Target, the ribonuclease VapC from Haemophilus influenzae: MLKYMLDTNIVIYVIKRRPLEILSRFNQNAGKMCVSSITVAELYYGAEKSEYPERNIAVIEDFLSRLTILDYQPKHAAHFGNIKAELSKQGKLIGENDIHIAAHARSEGLILVSNNLREFERVIALRTENWV

Starting minibinder: QSLSSSSNSFISLMARIYIRILASLLSGGGRRGRRARRVRELAADEDEFDNLSEEELIEILEVAEENADEIDKDLFSQ

Predicted structure:
């Protein structure tokens, strides 16, 4: 049963910094972790703009092979509309893809895991954890 | 009794990712210390890699950290 959705920032952090304590926590939660297809899109963009796209795509695909990827669907987009409208009313918009990922996690009832929660703390009814 | 294998852990996954990156960085014919040679041997032999202990996997991650500046240019460069 899935419990955690990892945001794009913590995935990149883990890939680049190989933090042993976080890797151990990933092992403890094997089978409970997923990423949004929005995060997958962001990772492919990062690889494609890099100096070695083919190598970096292989890195991303190897890493993602151990995670569940959840498709972004209309039910998640409904939460996106609600979140974006609410943040807009407050004059506190965050990055567009962050809103999509927050919407995905909230609509699935998952805990969003990140290494920087500052922007996500603005999203009502989103459970969050910082594993860093 | 059987010894536990770390071949499916996230530590093993990260070590496998980085052994391939490190082997590519060292392919220019330069001669390095014992660690660099060991890295290239492990990248070339998946069966030998699969038999590594957790301590040996962590050593690979330590070599990756020693080369972090060059690896960062290779991964998600800006």
């Amino acid at each position: 049963m899935l419990k955690y959705m990892l945001d794009t920032n913590i995935v990149i952090y883990v890939i680049k910094r190989r933090p042993l304590e976080i890797l151990s926590r990933f092992n403890q939660n094997a089978g409970k972790m997923c990423v949004s297809s929005i995060t997958v899109a962001e990772l492919y963009y990062g690889a494609e703009k890099s100096e070695y796209p083919e190598r970096n795509i292989a890195v991303i695909e190897d890493f993602l092979s151990r995670l569940t990827i959840l498709d972004y669907q209309p039910k998640h987009a409904a939460h996106f509309g609600n979140i974006k409208a609410e943040l807009s009313k407050q004059g506190k918009l965050i990055g567009e893809n962050d809103i999509h990922i927050a919407a995905h996690a909230r609509s699935e009832g998952l805990i969003l895991v990140s290494n920087n929660l500052r922007e996500f703390e603005r999203v009502i009814a989103l459970r969050t954890e910082n594993w860093v | 009794q059987s010894l536990s294998s770390s071949s499916n852990s996230f530590i093993s996954l990260m070590a496998r990712i980085y052994i391939r990156i490190l082997a590519s960085l060292l392919s220019g014919g330069g001669r390095r210390g014992r660690r660099a040679r060991r890295v290239r041997e492990l990248a070339a032999d998946e069966d030998e890699f699969d038999n590594l202990s957790e301590e040996e996997l962590i050593e690979i991650l330590e070599v990756a950290e020693e080369n972090a500046d060059e690896i960062d240019k290779d991964l998600f460069s800006q």

All structures and outcomes here are computed rather than measured, and each effect is judged at the predicted interface.

## Variant 1: positions 8 and 17

N8->S + I17->K is predicted to destabilize the complex severely. In the starting design, the binder's N8 makes a backbone hydrogen bond with target R66, and I17, on binder helix 2, packs against target V59, D62 and F63. The variant cannot be placed reliably, so its contacts are unknown. Putting a charge against valine and phenylalanine is a plausible cause, though the changes are not separated. The starting sequence remains the working design.

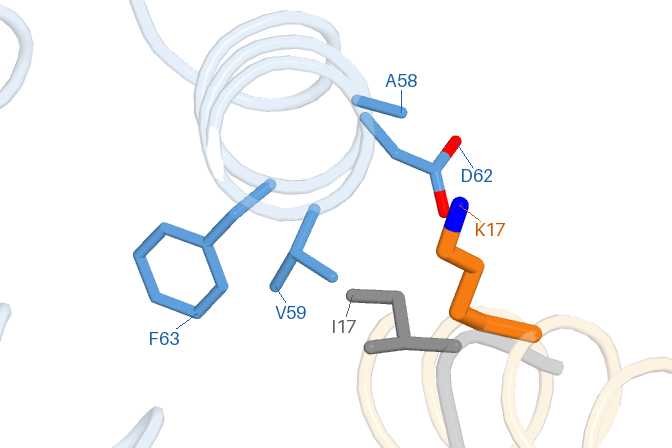
I17->K beside target A58, V59, D62 and F63, with the old side chain in gray, the new one in orange and target residues in blue. Here and below, any dashes link polar atoms that lie close in one sampled model; the discussion ignores those that don't recur across predictions.

## Variant 2: positions 65 and 78

E65->D + Q78->H leaves predicted stability about the same. On binder helix 5, the shorter aspartate keeps the salt bridge to target R18. The terminal Q78 only grazes target K49, and histidine finds no steady partner. Binder Y18 stops packing on target I15, and binder D72 loses its salt bridge to target R17, without evident cost. Neither change is kept.

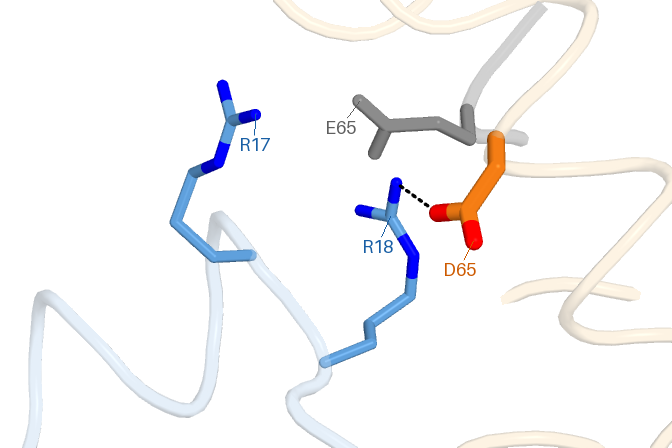
E65->D with target R17 and R18.

## Variant 3: positions 17 and 72

I17->T + D72->R is a predicted loss. No dependable binding arrangement emerges, and either change could be responsible. Threonine offers less nonpolar surface than the binder's I17 to target V59 and F63, while arginine puts a positive charge where binder D72 pairs with target R17. Both are dropped.

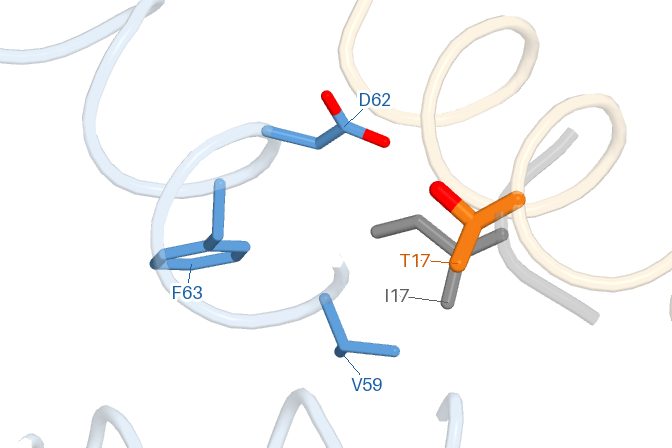
I17->T beside target V59, D62 and F63.

## Variant 4: positions 11 and 74

I11->M + D74->I makes no appreciable difference to predicted stability. The binder's I11 packs on target L23, whereas methionine merely brushes target N27. On helix 5, isoleucine gives up D74's salt bridge to target R55 but keeps the packing on Y52 and R55 and the backbone hydrogen bond to N56. Binder L61 and L75 gain contacts as F10, I17 and Y18 lose some, so opposing effects may cancel. The working design is unchanged.

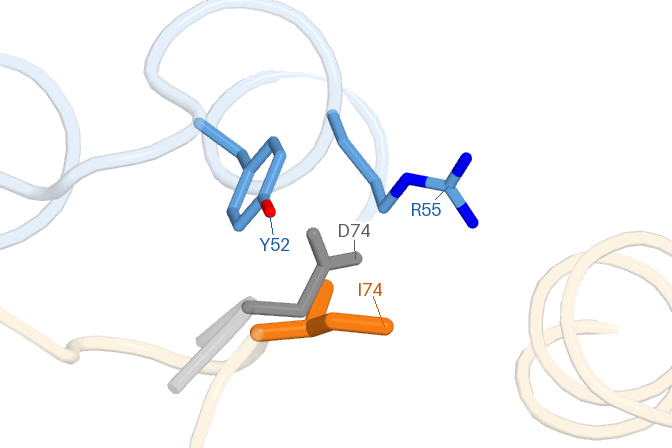
D74->I beside target Y52 and R55.

## Variant 5: positions 61 and 65

L61->R + E65->Q brings a large predicted loss. Both binder residues face target R18, with L61 packing against it and E65 forming a salt bridge. The variant's placement is too uncertain to interpret, but adding a positive charge and removing a negative one probably makes helix 5 a poor partner for that arginine. The pair is discarded.

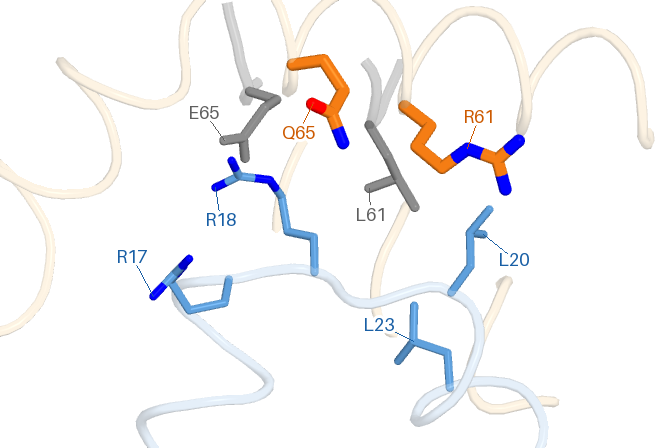
L61->R + E65->Q near target R17, R18, L20 and L23.

## Variant 6: position 9

S9->Q is predicted to be neutral. In the loop before binder helix 2, serine lies only lightly against target N27 and R66. Glutamine packs on R66, and both it and binder S7 make backbone hydrogen bonds with N27. However, binder N8 loses its bond to R66 and Y18 its packing on target I15. The contacts seem to be reshuffled without net benefit, and serine stays.

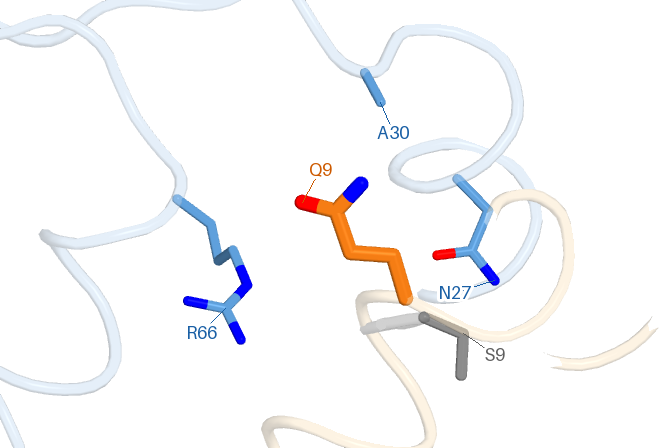
S9->Q near target N27, A30 and R66.

## Variant 7: position 10

F10->W is predicted to stabilize the complex. At the start of binder helix 2, phenylalanine packs on target F26, N27, M33 and R66 and makes a backbone hydrogen bond with N27. Tryptophan keeps all of this and also reaches F63 and L67. The larger ring probably fills this mostly hydrophobic pocket better, outweighing the packing lost between binder I17 and target F63 and between binder Y18 and target I15. W10 enters the working design.

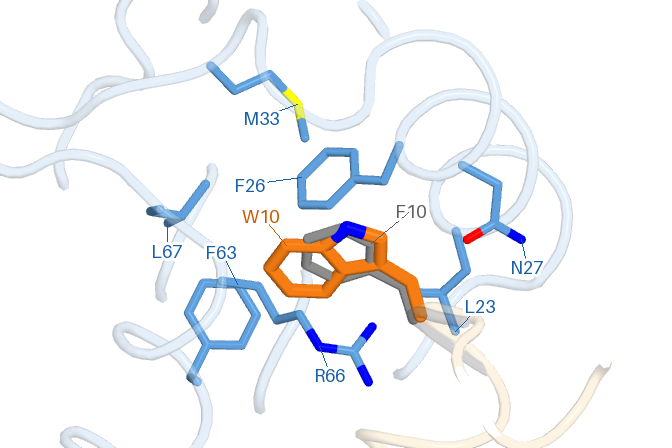
F10->W among target L23, F26, N27, M33, F63, R66 and L67.

## Variant 8: positions 39 and 74

V39->I + D74->V gives a predicted gain. Binder position 39, on helix 3, has no lasting target contact with either residue. In the model of the working design, D74 has shifted and only skims target S50. Valine packs on target Y52 and R55 and makes a backbone hydrogen bond with N56, as binder F76 now does too.

A nonpolar side chain may help seat the end of helix 5. Isoleucine brought no net gain in variant 4, but it had a different companion change and replaced an aspartate that was already engaged. An indirect effect of I39 cannot be excluded, and both changes are carried forward.

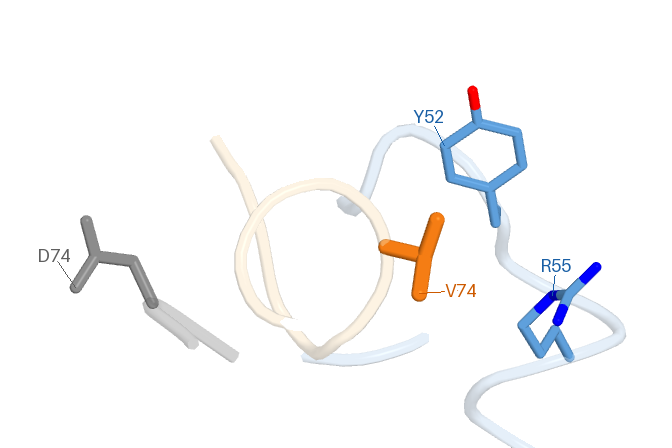
D74->V beside target Y52 and R55, with the old binder superimposed on the new pose.

## Variant 9: position 72

D72->K has little effect on predicted stability, despite reversing a charge. The binder's D72 is now only in glancing contact with target K16, and lysine makes no persistent contact, so there seems to be little to lose. In the binder's tail, S77 gains a backbone hydrogen bond with target E51 while L75 loses one with K16. Aspartate is retained.

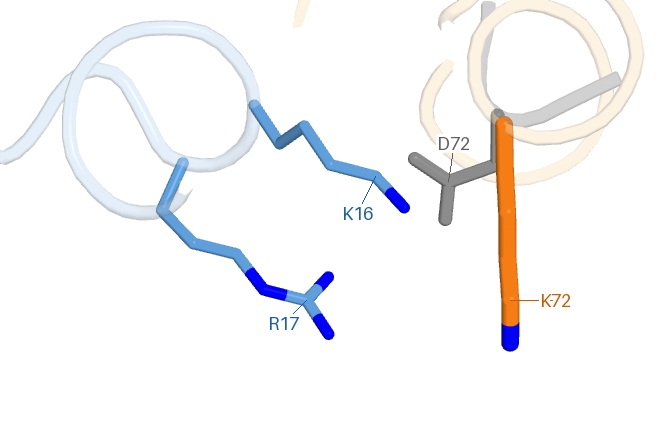
D72->K near target K16 and R17.

## Variant 10: positions 21 and 72

I21->F + D72->Y is predicted to destabilize the complex strongly. On binder helix 2, I21 hardly reaches target R55 and V59, and phenylalanine packs on V59. Tyrosine turns the weak contact with target K16 into packing and a hydrogen bond. Meanwhile, binder S24 loses its hydrogen bond to R55, and L75 its backbone bond to K16. The bulky rings may disturb the fit around them, although the contacts do not explain so large a loss. Neither is adopted.

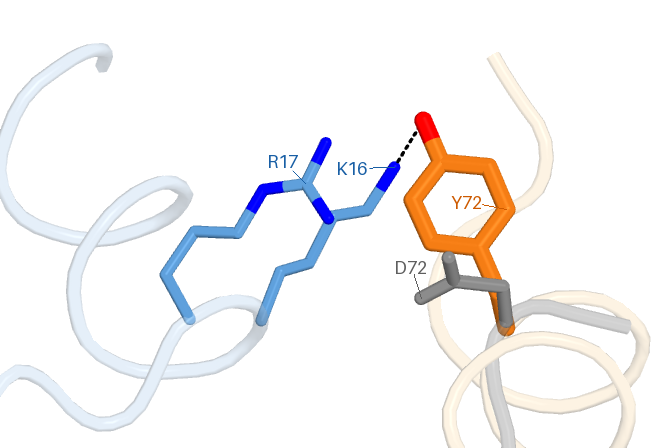
D72->Y near target K16 and R17.

## Variant 11: position 77

With S77->A, predicted stability is essentially unchanged. The serine in the binder's tail sits loosely by target S50 and E51. Alanine forms a backbone-to-backbone hydrogen bond with E51, while binder L75 loses its bond to target K16. The same exchange occurs in variant 9 with serine present, so it probably reflects a mobile tail. S77 stays.

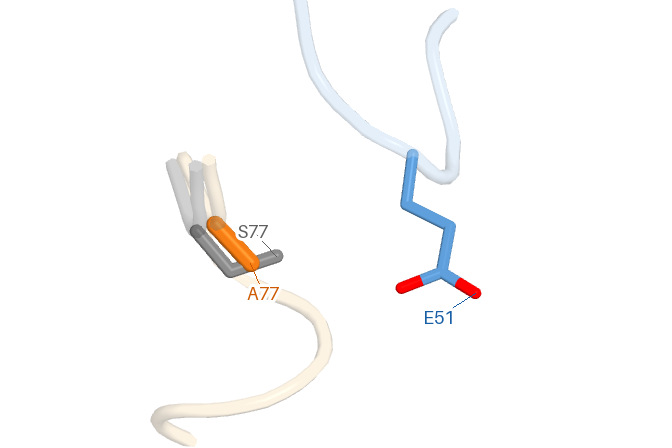
S77->A beside target E51.

## Variant 12: position 10

Reverting with W10->F is a predicted loss. This time the binder's phenylalanine touches the same target residues as tryptophan, including F63 and L67, and the tail even gains contacts with target I15, K16 and E51. Contacts alone therefore do not explain the result. Together with variant 7, it suggests that what matters is how fully the ring occupies the pocket. Tryptophan remains.

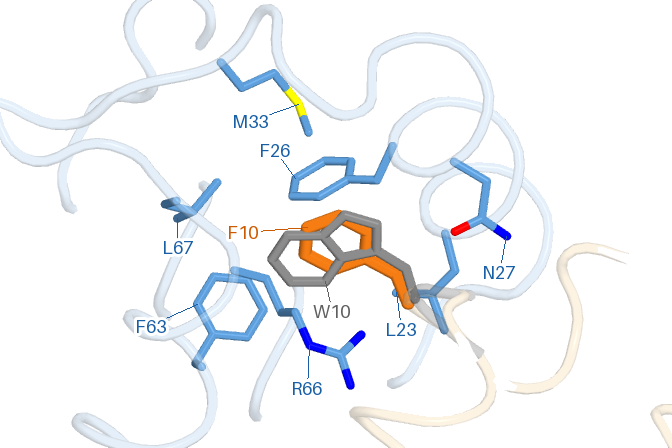
W10->F among target L23, F26, N27, M33, F63, R66 and L67.

## Variant 13: positions 10 and 13

W10->M + L13->D is predicted to destabilize the complex sharply, and the model finds no trustworthy pose. Methionine removes the binder's aromatic ring from the pocket around target F26 and M33. Binder L13 packs on target D62 and R66, and an aspartate there would lose nonpolar surface and could repel D62. Either might explain the result, and neither is kept.

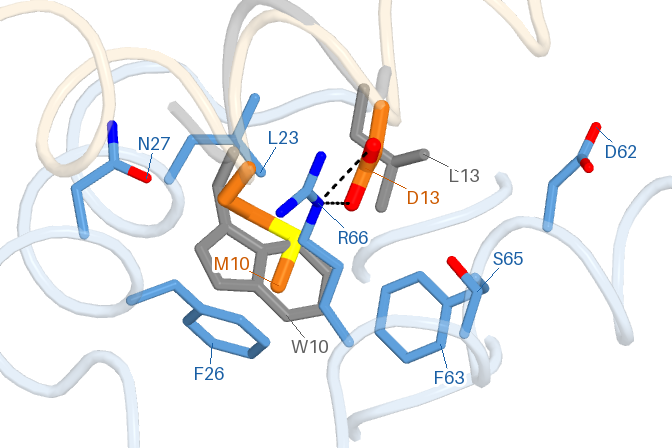
W10->M + L13->D near target L23, F26, N27, D62, F63, S65 and R66.

## Variant 14: positions 61 and 76

For L61->V + F76->W, the outcome is a predicted loss. The binder's L61 lightly touches target R18, L20 and L23, and valine packs on L20. In the tail, F76 packs on target I15, G46, A47 and I60. Tryptophan leaves A47, adds I12, L43, N56 and V59, and moves the backbone hydrogen bond from N56 to K16.

Binder D72 and L75 also gain packing on K16, but binder Y18 loses its hydrogen bond to target R18. The bigger ring may reach its extra neighbors at the cost of a poorer fit, though valine could equally be responsible. L61 and F76 stay.

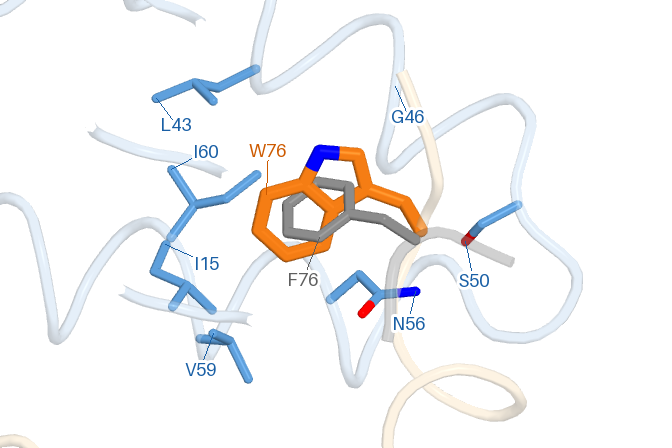
F76->W among target I15, L43, G46, S50, N56, V59 and I60.

## Variant 15: positions 72 and 75

D72->P + L75->A is predicted to destabilize the complex. Binder position 72 moves from the edge of target K16 to pack on Y52 and R55, which binder V74 vacates. L75 packs on target V59 and makes a backbone hydrogen bond with K16, whereas alanine only grazes G46 and K49. Binder S24 also loses its bond to R55, and new packing by L61 and F76 does not compensate. Proline may distort helix 5, or the tail may need leucine's bulk. Both changes are set aside.

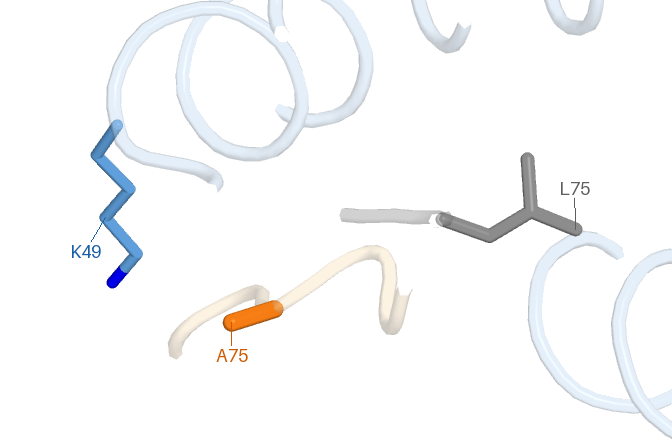
L75->A near target K49, with the old binder overlaid on the new pose.

## Variant 16: positions 24 and 47

S24->D + D47->E yields neither a predicted gain nor a loss. On binder helix 2, aspartate turns serine's hydrogen bond with target R55 into a salt bridge, perhaps gaining little because both charges must shed water to pair. Binder position 47, on helix 4, has no steady target contact either way. The bond between binder S77 and target E51 reappears. The working design stands.

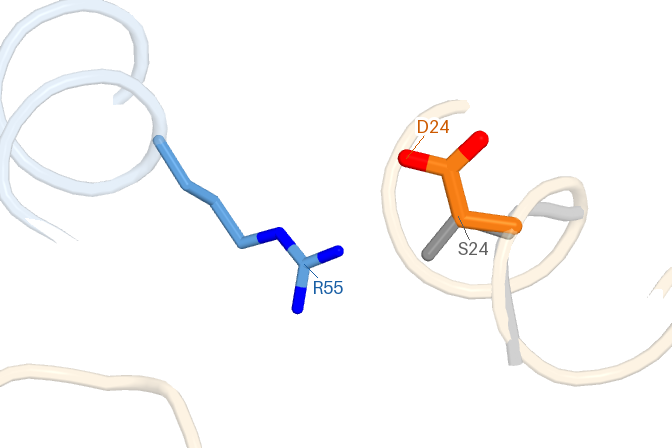
S24->D beside target R55.

## Variant 17: positions 3 and 78

Predicted stability holds level with L3->Y + Q78->M. Neither residue at binder position 3, on helix 1, engages the target. The terminal glutamine scarcely meets target E51, while methionine packs on I12, E42 and G46. Binder F76 trades packing on target A47 for N56 and takes over L75's backbone bond to K16. The tail appears to rearrange without net benefit, and the changes are not kept.

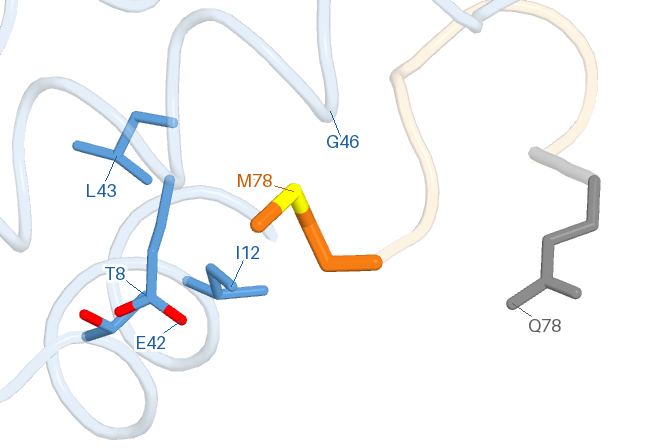
Q78->M near target T8, I12, E42, L43 and G46, with the old binder superimposed on the new pose.

## Variant 18: positions 65 and 68

E65->D + A68->E is predicted to stabilize the complex. On binder helix 5, D65 preserves the salt bridge to target R18. A68 makes only slight contact with R18, but glutamate forms salt bridges with both R17 and R18. The gain comes despite binder L75 losing its backbone bond to target K16 and F76 its packing on I15. Since E65->D was part of neutral variant 2, the added charge at 68 is the likelier cause, though it is not tested alone. Both join the working design.

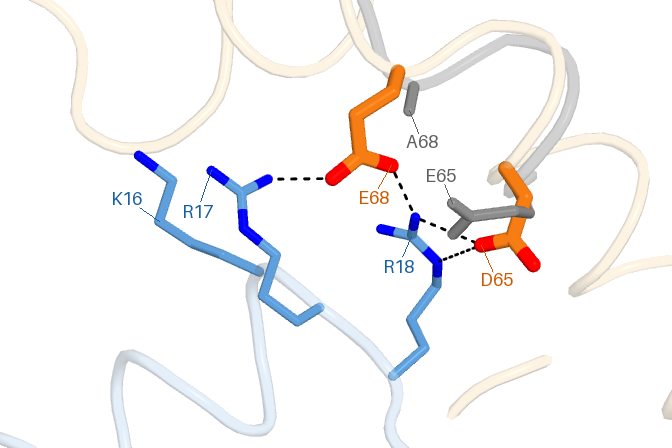
E65->D + A68->E near target K16, R17 and R18.

## Variant 19: positions 9 and 28

S9->G + G28->A comes out about even in predicted stability. The binder's S9 now makes a backbone hydrogen bond with target R66. Glycine only brushes N27 and R66, and binder N8 loses its bond to R66 too, so these loop bonds seem to contribute little. Binder position 28, in another loop, has no regular target contact before or after. Neither change is taken up.

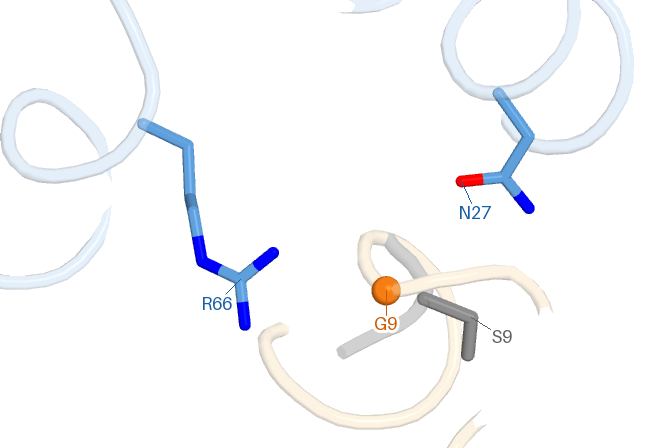
S9->G near target N27 and R66.

## The final design

The best design is variant 18, which carries F10->W + V39->I + E65->D + A68->E + D74->V. It shows a large predicted gain over the start, and its interface is modelled with confidence.

Final sequence: QSLSSSSNSWISLMARIYIRILASLLSGGGRRGRRARRIRELAADEDEFDNLSEEELIEILEVADENEDEIDKVLFSQ

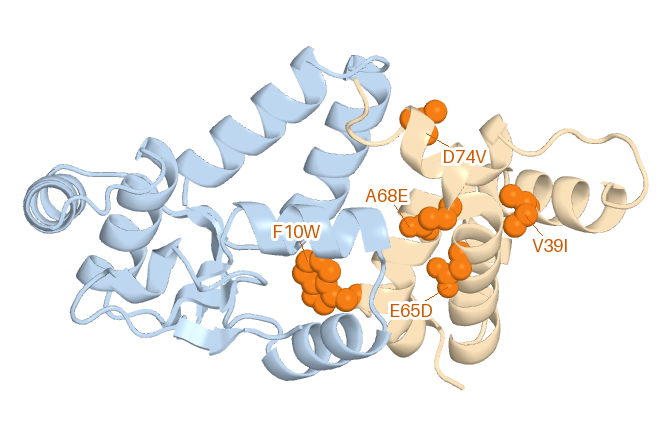
The final complex, with the target in pale blue, the binder in pale orange and side chains that differ from the start as orange spheres.

## What the target wants

The predictions favor a large aromatic residue at binder position 10, in the pocket formed by target F26, N27, M33, F63, R66 and L67. Tryptophan beats phenylalanine in both directions of the swap, making this the best-supported preference. The rest of helix 2 lays nonpolar I11, L13, M14 and I17 across target I15, L23, V59 and F63 and the neighboring D62 and R66. Polar contacts border this strip, from binder Y18 to target I15 and R18, R20 to D62, and S24 to R55.

On binder helix 5, the models favor acidic residues facing target R17 and R18. Either glutamate or aspartate serves at 65, and glutamate at 68 probably adds to it. Binder D72 also pairs with R17 in the final model, though it tolerated lysine earlier. Binder I58, L61 and A64 supply nearby packing. At the chain's end, the favored arrangement has V74 against target Y52 and R55, L75 on V59, and F76 against G46, A47 and I60.

The predictions disfavor variants with polar or charged residues at binder positions 13 or 17, a more positive surface opposite target R18, aromatic rings at 21 and 72, tryptophan at 76, or proline at 72 with alanine at 75. Each warning rests on paired changes, so the individual culprits remain uncertain. Extra contacts at binder positions 9, 77 and 78 bring no predicted gain.